Q: The target is the ATP synthase epsilon chain from an Actinomycetes bacterium.

Target sequence: MPDNKIQVSLVTPEESIFKGETDSLVVPAISGALGILPGHMPIVARLSIGIVKIGKGGDARYFGIQRGYIEFLFNKVSILTERAVETEYGERDQVIQKLKEKYDILQEVTEETKKIARAMADIKSLED

Starting minibinder: SEAEKEAMLEKLKKMAKELLRKNKDSPNYAEVAAQVYKQLRKVLGDPEKVFEVIAELFKEVMAQ

A model of the two together, with the target as the first chain:
């Protein structure tokens, strides 16, 4: 009856990062990690910077994202984010560094990149 | 001005809703939604307001 898979699209305005089926999806919602399974009710949620995990076990794929949104409807998930990079499982600071490396190499520094860098610098100064 | 900004937002919402509905069953739906997000972000500037508008649009697309 219900499919044991959900259709996942992870995109930025500039590129499609991942498209495929999965039976396991975890996203970094503002409220904490949110698991999406087949048959989940329709939902829209805001995402923080963090890791999107697609799949489980040794075949799992990890994507570091900046802020974004998730929409789930009719067993389809659309994850919209400003920036994304495939990565290994890691901490928030590792995700931020991977995003900086990808986007600094691929294009000129943008106002959005500067905002992220400033926010991280402010957080680090408080920890020191 | 505030009136011009509000008029632009209402126009953008209407266009966005129609575009999302038109692409509801498209394999490119997420890409369309990402462009809508990008345009809303430029107009609104505030991520919290973008989220509110996106949630509203999503509900309207779901209702058909």
């Amino acid at each position: 009856m219900p499919d044991n898979k959900i259709q996942v699209s992870l995109v930025t305005p500039e590129e499609s990062i991942f498209k495929g089926e999965t039976d396991s999806l975890v996203v970094p919602a503002i409220s904490g990690a949110l698991g999406i399974l087949p048959g989940h009710m329709p939902i829209v949620a805001r995402l923080s910077i963090g890791i999107v995990k697609i799949g489980k076990g040794g075949d799992a794929r990890y994507f570091g994202i900046q802020r974004g949104y998730i929409e789930f409807l009719f067993n389809k998930v659309s994850i919209l984010t400003e920036r994304a990079v495939e990565t290994e499982y890691g901490e928030r600071d590792q995700v931020i560094q991977k995003l900086k490396e990808k986007y600094d190499i691929l294009q000129e520094v943008t106002e959005e990149t500067k905002k992220i860098a400033r926010a991280m610098a402010d957080i680090k100064s408080l920890e020191d | 001005s505030e009136a011009e900004k509000e008029a632009m937002l209402e126009k953008l919402k209407k266009m966005a809703k129609e575009l999302l509905r038109k692409n509801k069953d498209s394999p490119n739906y997420a890409e369309v939604a990402a462009q809508v997000y990008k345009q809303l972000r430029k107009v609104l500037g505030d991520p919290e307001k973008v989220f509110e508008v996106i949630a509203e649009l999503f509900k309207e697309v779901m209702a058909q």

A: Every structure and binding outcome here is computed, not measured.

Q: Binder A33, in helix 2, only grazes target L80. Would A33K be predicted to mature affinity?

A: No, predicted affinity erodes. No reliable pose emerges, perhaps because a long, charged lysine fits poorly beside that hydrophobic leucine. The starting design remains the template.

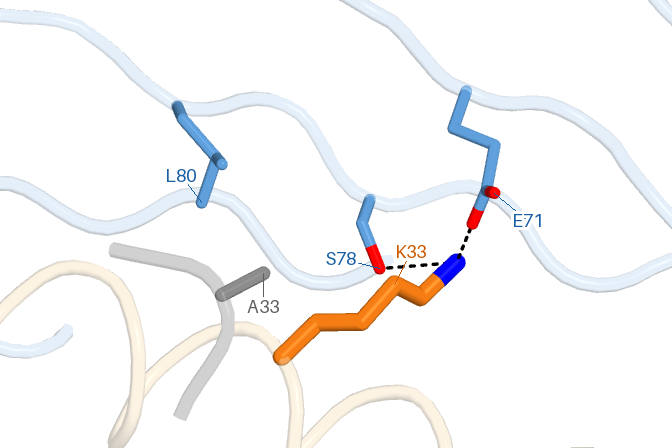
A33K near target E71, S78 and L80, with the old side chain gray, the new one orange and target residues blue. The close-ups each come from a single predicted structure, whose polar contacts are dashed; the discussion ignores those that don't recur across predictions.

Q: E52, in binder helix 3, has no steady target contact. Is it correct to expect E52D to outperform the template?

A: Incorrect; predicted performance is on par. The shorter aspartate forms a salt bridge with target R46, but this brings no clear benefit, so the mutation is not kept.

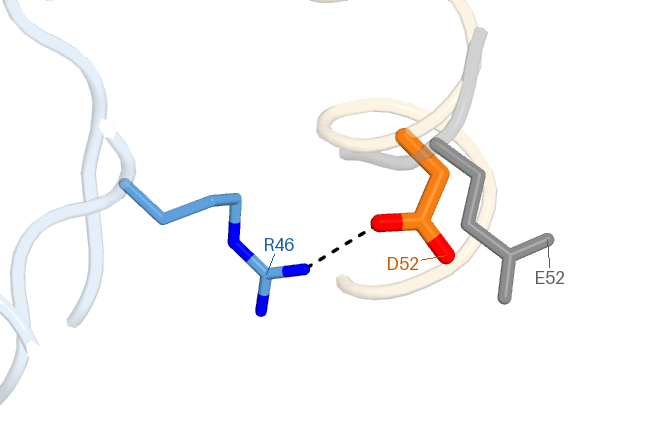
E52D beside target R46, with the old binder laid onto the new pose.

Q: Binder R41 pairs with target E82 but sits near the like-charged R67, while binder F51 packs against target A45, R46 and Y69. What is the verdict on R41Y+F51Q: tighter, looser or the same?

A: Much looser, by prediction, with no dependable pose. Tyrosine gives up the salt bridge and glutamine puts a polar group where a hydrophobic ring was. Either could be responsible.

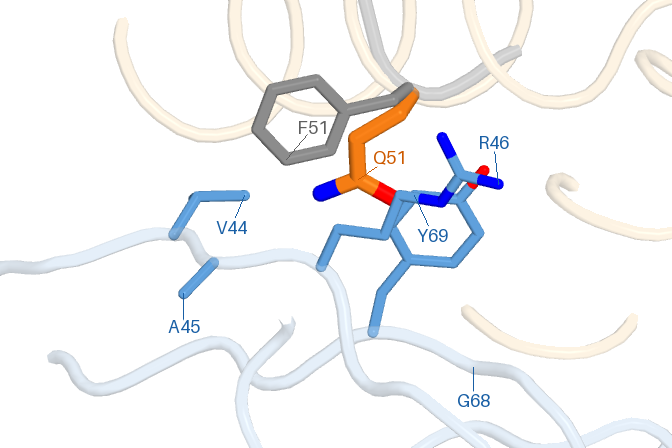
F51Q overlaid on the template's pose near target V44, R46 and Y69.

Q: Binder Q35 rests on target P13 and hydrogen-bonds to its backbone. After Q35K+F51V, which also replaces that helix 3 ring, how well does the binder bind?

A: Probably far less well, and its placement is uncertain. Valine is hydrophobic but may be too short to cover the phenylalanine's patch, though the lysine could share the blame.

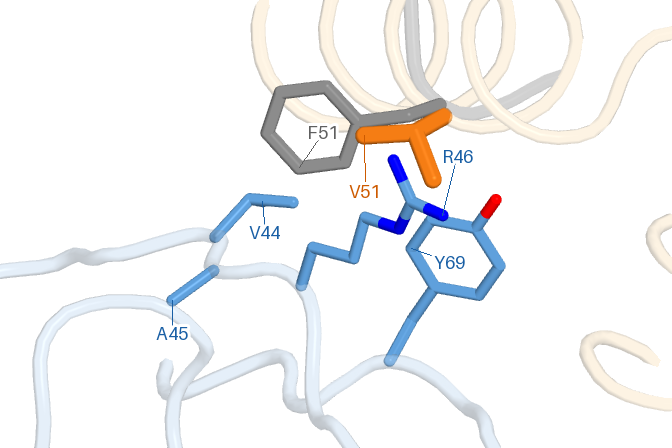
F51V overlaid on the template's pose near target A45, R46 and Y69.

Q: Binder E31 lies against target V11 and forms a salt bridge with K19; binder F58 packs on target V44 and E71. Would E31D+F58Y count as affinity-maturing?

A: No, modelled affinity falls, and the pose is unresolved. Aspartate may not reach K19, or tyrosine's hydroxyl may crowd the target surface.

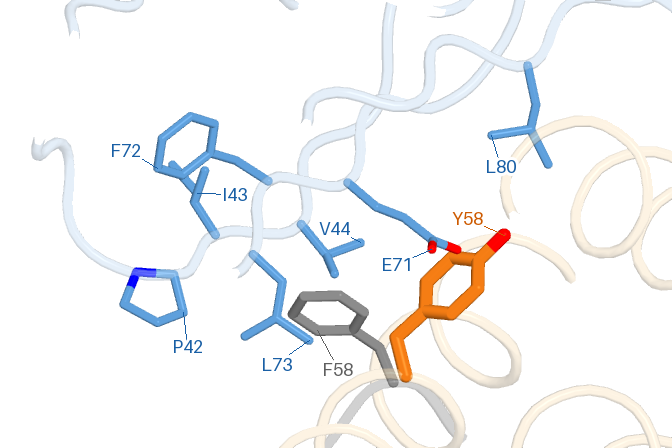
F58Y overlaid on the template's pose near target V44, E71 and L73.

Q: Binder V50 just brushes target Y69, which its neighbor F51 packs against. Does V50F+F51E outperform the template?

A: No, it is predicted to underperform, with no trustworthy pose. A ring one position earlier points elsewhere on the helix, so it probably cannot compensate for putting a charge in F51's place.

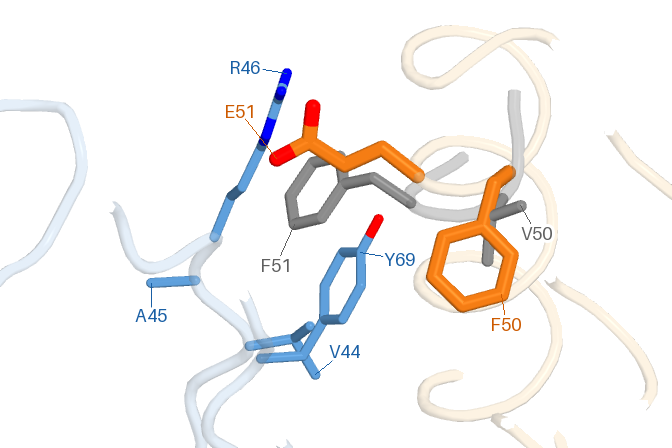
V50F+F51E overlaid on the template's pose near target R46 and Y69.

Q: For E31P alone, at the binder residue touching target V11 and K19, is binding tighter, looser or the same?

A: Looser in the prediction, without a convincing pose. Proline cannot form the salt bridge and may also distort the start of helix 2.

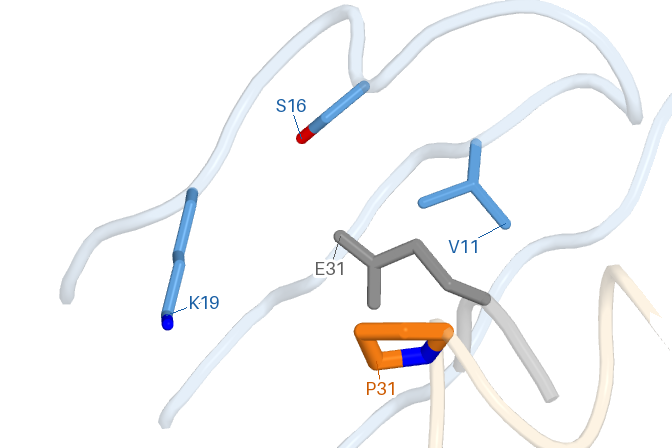
E31P near target V11, S16 and K19.

Q: Binder Y37, in helix 2, packs on target L80 and E82 and hydrogen-bonds to E82. How well does Y37H bind?

A: Probably less well; the model cannot place it with confidence. Histidine is smaller and more polar, so it may neither cover L80 nor reach E82.

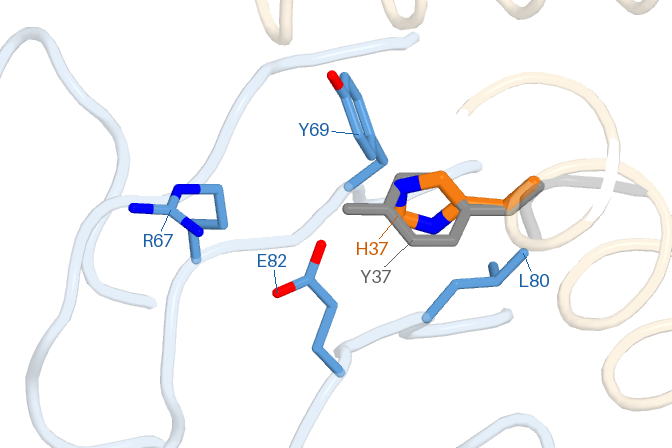
Y37H overlaid on the template's pose near target L80 and E82.

Q: Binder Y29 hydrogen-bonds to target E71, and binder M62 packs against target P42 and L73. Would Y29W+M62L mature affinity?

A: No, computed affinity erodes sharply and no clear pose remains. Tryptophan lacks the hydroxyl, and branched leucine lacks methionine's flexible reach, but their effects cannot be separated.

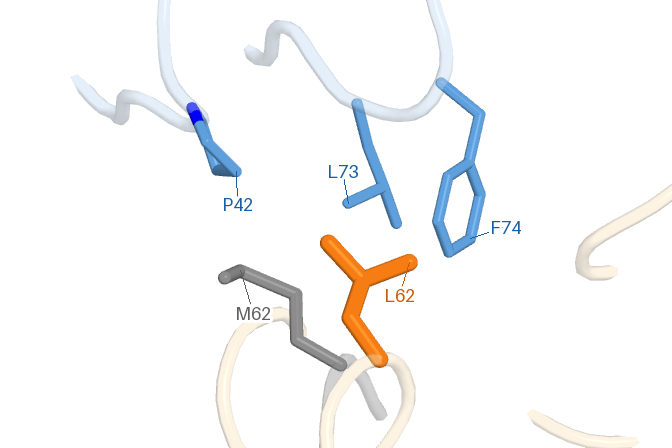
M62L overlaid on the template's pose near target P42, L73 and F74.

Q: Binder loop residue S26 skims target K76, and E48, in helix 3, forms a salt bridge with target R46. Is it correct that S26T+E48S beats the template?

A: Incorrect; it is expected to underperform, and its pose is doubtful. Losing the charge pair seems the likelier cause, although threonine is not tested alone.

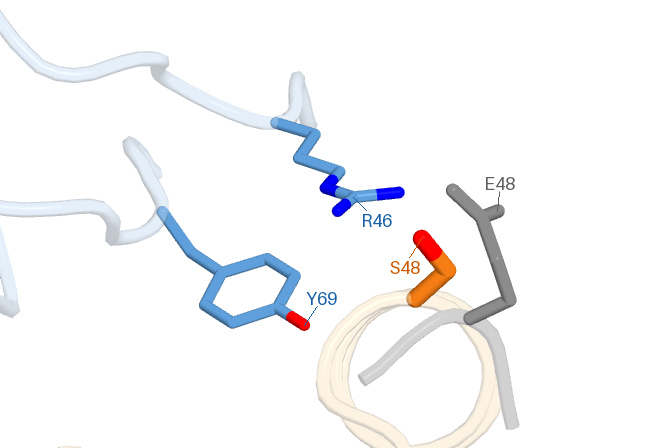
E48S overlaid on the template's pose near target R46 and Y69.

Q: Binder K38 packs on target P13 and pairs with E14. What is the verdict on K38R?

A: Looser, as modelled, with no settled pose. The positive charge survives, so the broader head of arginine may simply fit less well against this target loop.

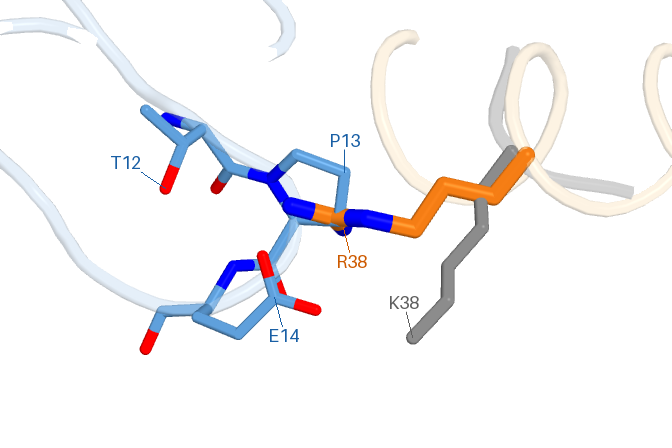
K38R overlaid on the template's pose near target T12, P13 and E14.

Q: Binder A30 sits against target V11. After A30S+E48L, which also replaces a partner of target R46, how well does the binder bind?

A: Probably much less well, with no reliable placement. Serine brings a hydroxyl to a hydrophobic contact and leucine cannot pair with arginine; both could contribute.

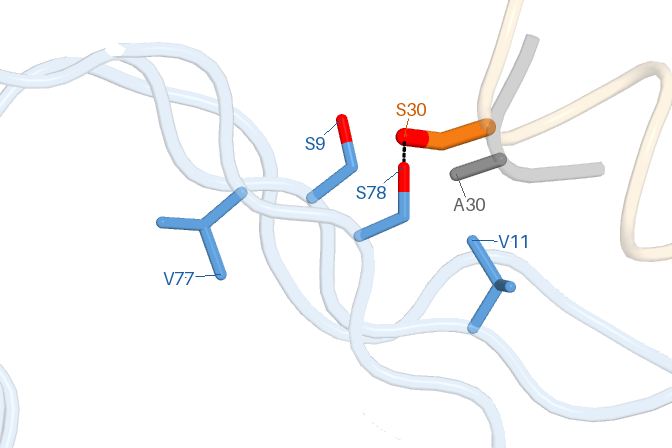
A30S near target S9, V11, V77 and S78.

Q: Binder A34, in helix 2, lightly touches target V11, T12, P13 and L80. Would A34L be considered affinity-maturing?

A: No, predicted affinity drops steeply and the pose becomes uncertain. Light contact need not mean spare room: with target residues all around, leucine probably holds the helix off the surface.

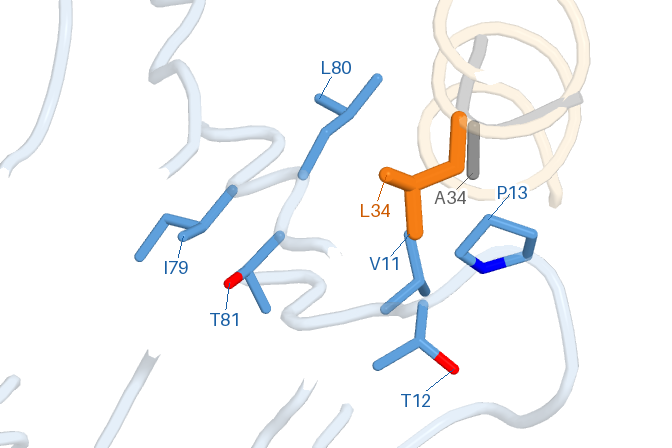
A34L overlaid on the template's pose near target V11, P13 and L80.

Q: Binder Y37 contacts target L80 and E82, and binder F58 contacts target V44 and E71. Does Y37W+F58L outperform the template?

A: No, it underperforms in the prediction and lacks a dependable pose. Tryptophan adds bulk and drops the hydroxyl, which may matter, while leucine's own effect stays unknown.

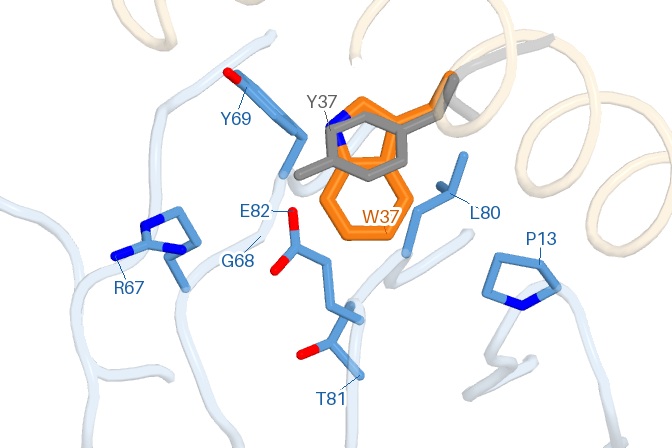
Y37W overlaid on the template's pose near target P13, L80 and E82.

Q: E18, in binder helix 1, makes no steady target contact, whereas F58 lies on target V44 and E71. Is E18D+F58V tighter, looser or the same?

A: Much tighter, by prediction, and this candidate becomes the template. D18 still has no steady contact, while V58 keeps both partners and adds target Y69. Binder P47, E48 and F51 gain packing on target E82, R67 and T81 respectively, though binder Q35 loses its hydrogen bond to target P13. The smaller valine may let helix 3 settle more closely, but neither mutation is tested alone.

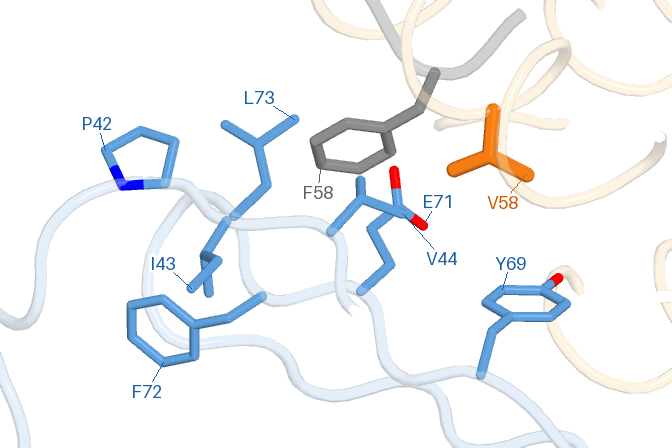
F58V near target V44, Y69 and E71.

Q: In this template, binder P47 packs on target R67 and E82, and binder E52 barely reaches target R46. After P47Y+E52A, how well does it bind?

A: Probably far less well. The pose shifts: Y47 retains only R67, and A52 has no steady contact. Binder E48 loses its packing and salt bridge with target R67, and F51 leaves target L80. A new hydrogen bond from binder S26's backbone to target K76 does not compensate. The bulky tyrosine may displace helix 3, though alanine could contribute.

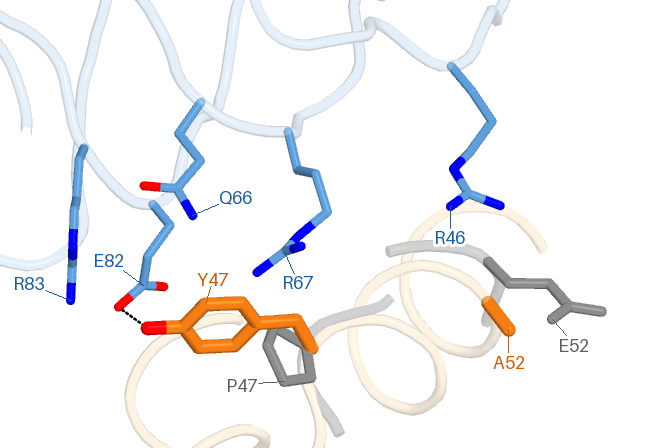
P47Y+E52A near target R46, R67 and E82.

Q: Binder E48 now forms salt bridges with target R46 and R67 and also packs on R67. Would E48M mature affinity?

A: No, modelled affinity erodes greatly, leaving no credible pose. Methionine offers length without charge, suggesting that the two arginines need an acid here. That fits the earlier serine and leucine candidates too.

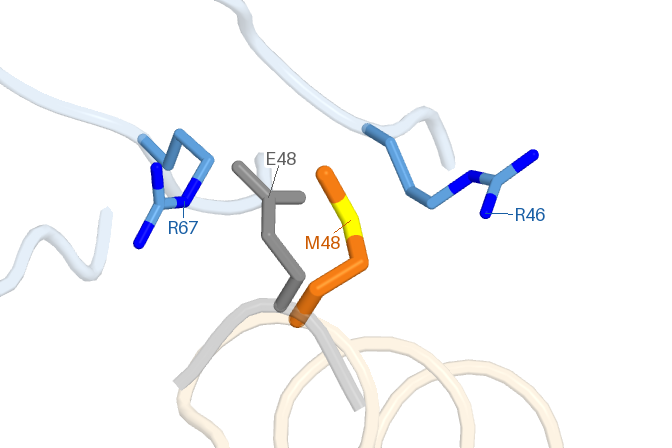
E48M near target R46 and R67.

Q: Binder E52 still only grazes target R46. Is it correct that E52D outperforms the current template?

A: Correct; it is predicted to do better and is kept. D52 forms a salt bridge with R46, and binder F51 gains packing on that arginine. The same mutation was neutral earlier, so its value seems to depend on how helix 3 sits after E18D+F58V.

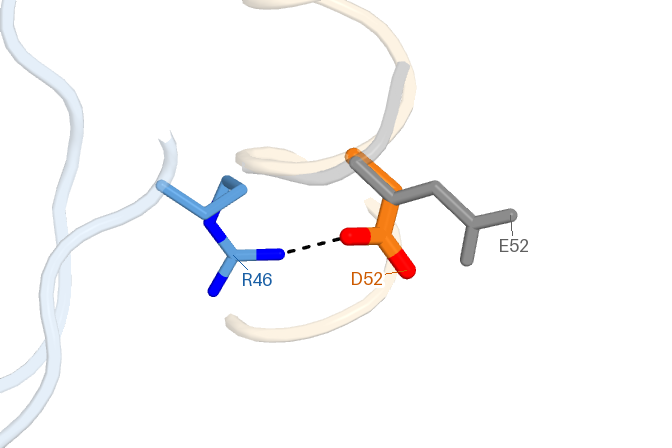
E52D beside target R46.

Q: Which design is best overall?

A: The one carrying E18D+E52D+F58V, predicted to bind far better than the start, with a confidently modelled interface.

Its sequence: SEAEKEAMLEKLKKMAKDLLRKNKDSPNYAEVAAQVYKQLRKVLGDPEKVFDVIAELVKEVMAQ

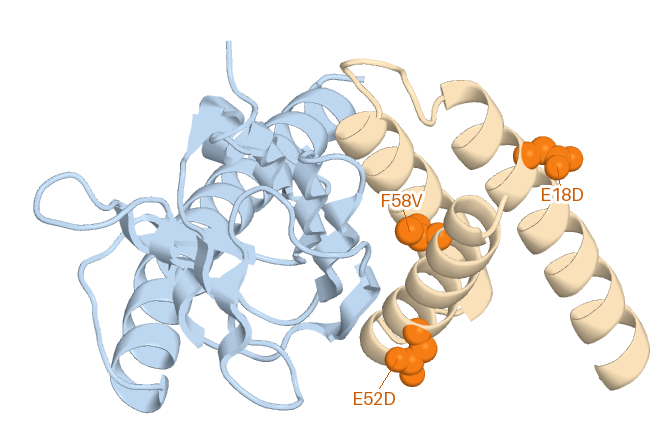
The final complex, with the target pale blue, the binder pale orange and side chains that differ from the start as orange spheres.

Q: What does this target want from a binder?

A: The predictions favor two helices lying against its strands, with hydrophobic packing flanked by charge pairs. On binder helix 3, they favor F51 spread across target Y69, L80 and their neighbors, I54 on Y69, a compact V58 by V44, and a flexible M62 against P42 and L73. Binder P47 fits against target R67 and E82, and acids at 48 and 52 meet the arginines, E48 pairing with R46 and R67, and D52 with R46.

On binder helix 2, they favor small residues at 30, 33 and 34 and tyrosine at 37 over target P13 and L80. Binder Y29, E31, K38 and R41 supply polar contacts to target E71, K19, the P13 backbone and E82 respectively.

They disfavor bulk at binder positions 33 and 34, an uncharged 48, proline at 31, histidine at 37 and even arginine at 38. Replacing F51 or P47 also looks costly, though that evidence comes only from paired mutations.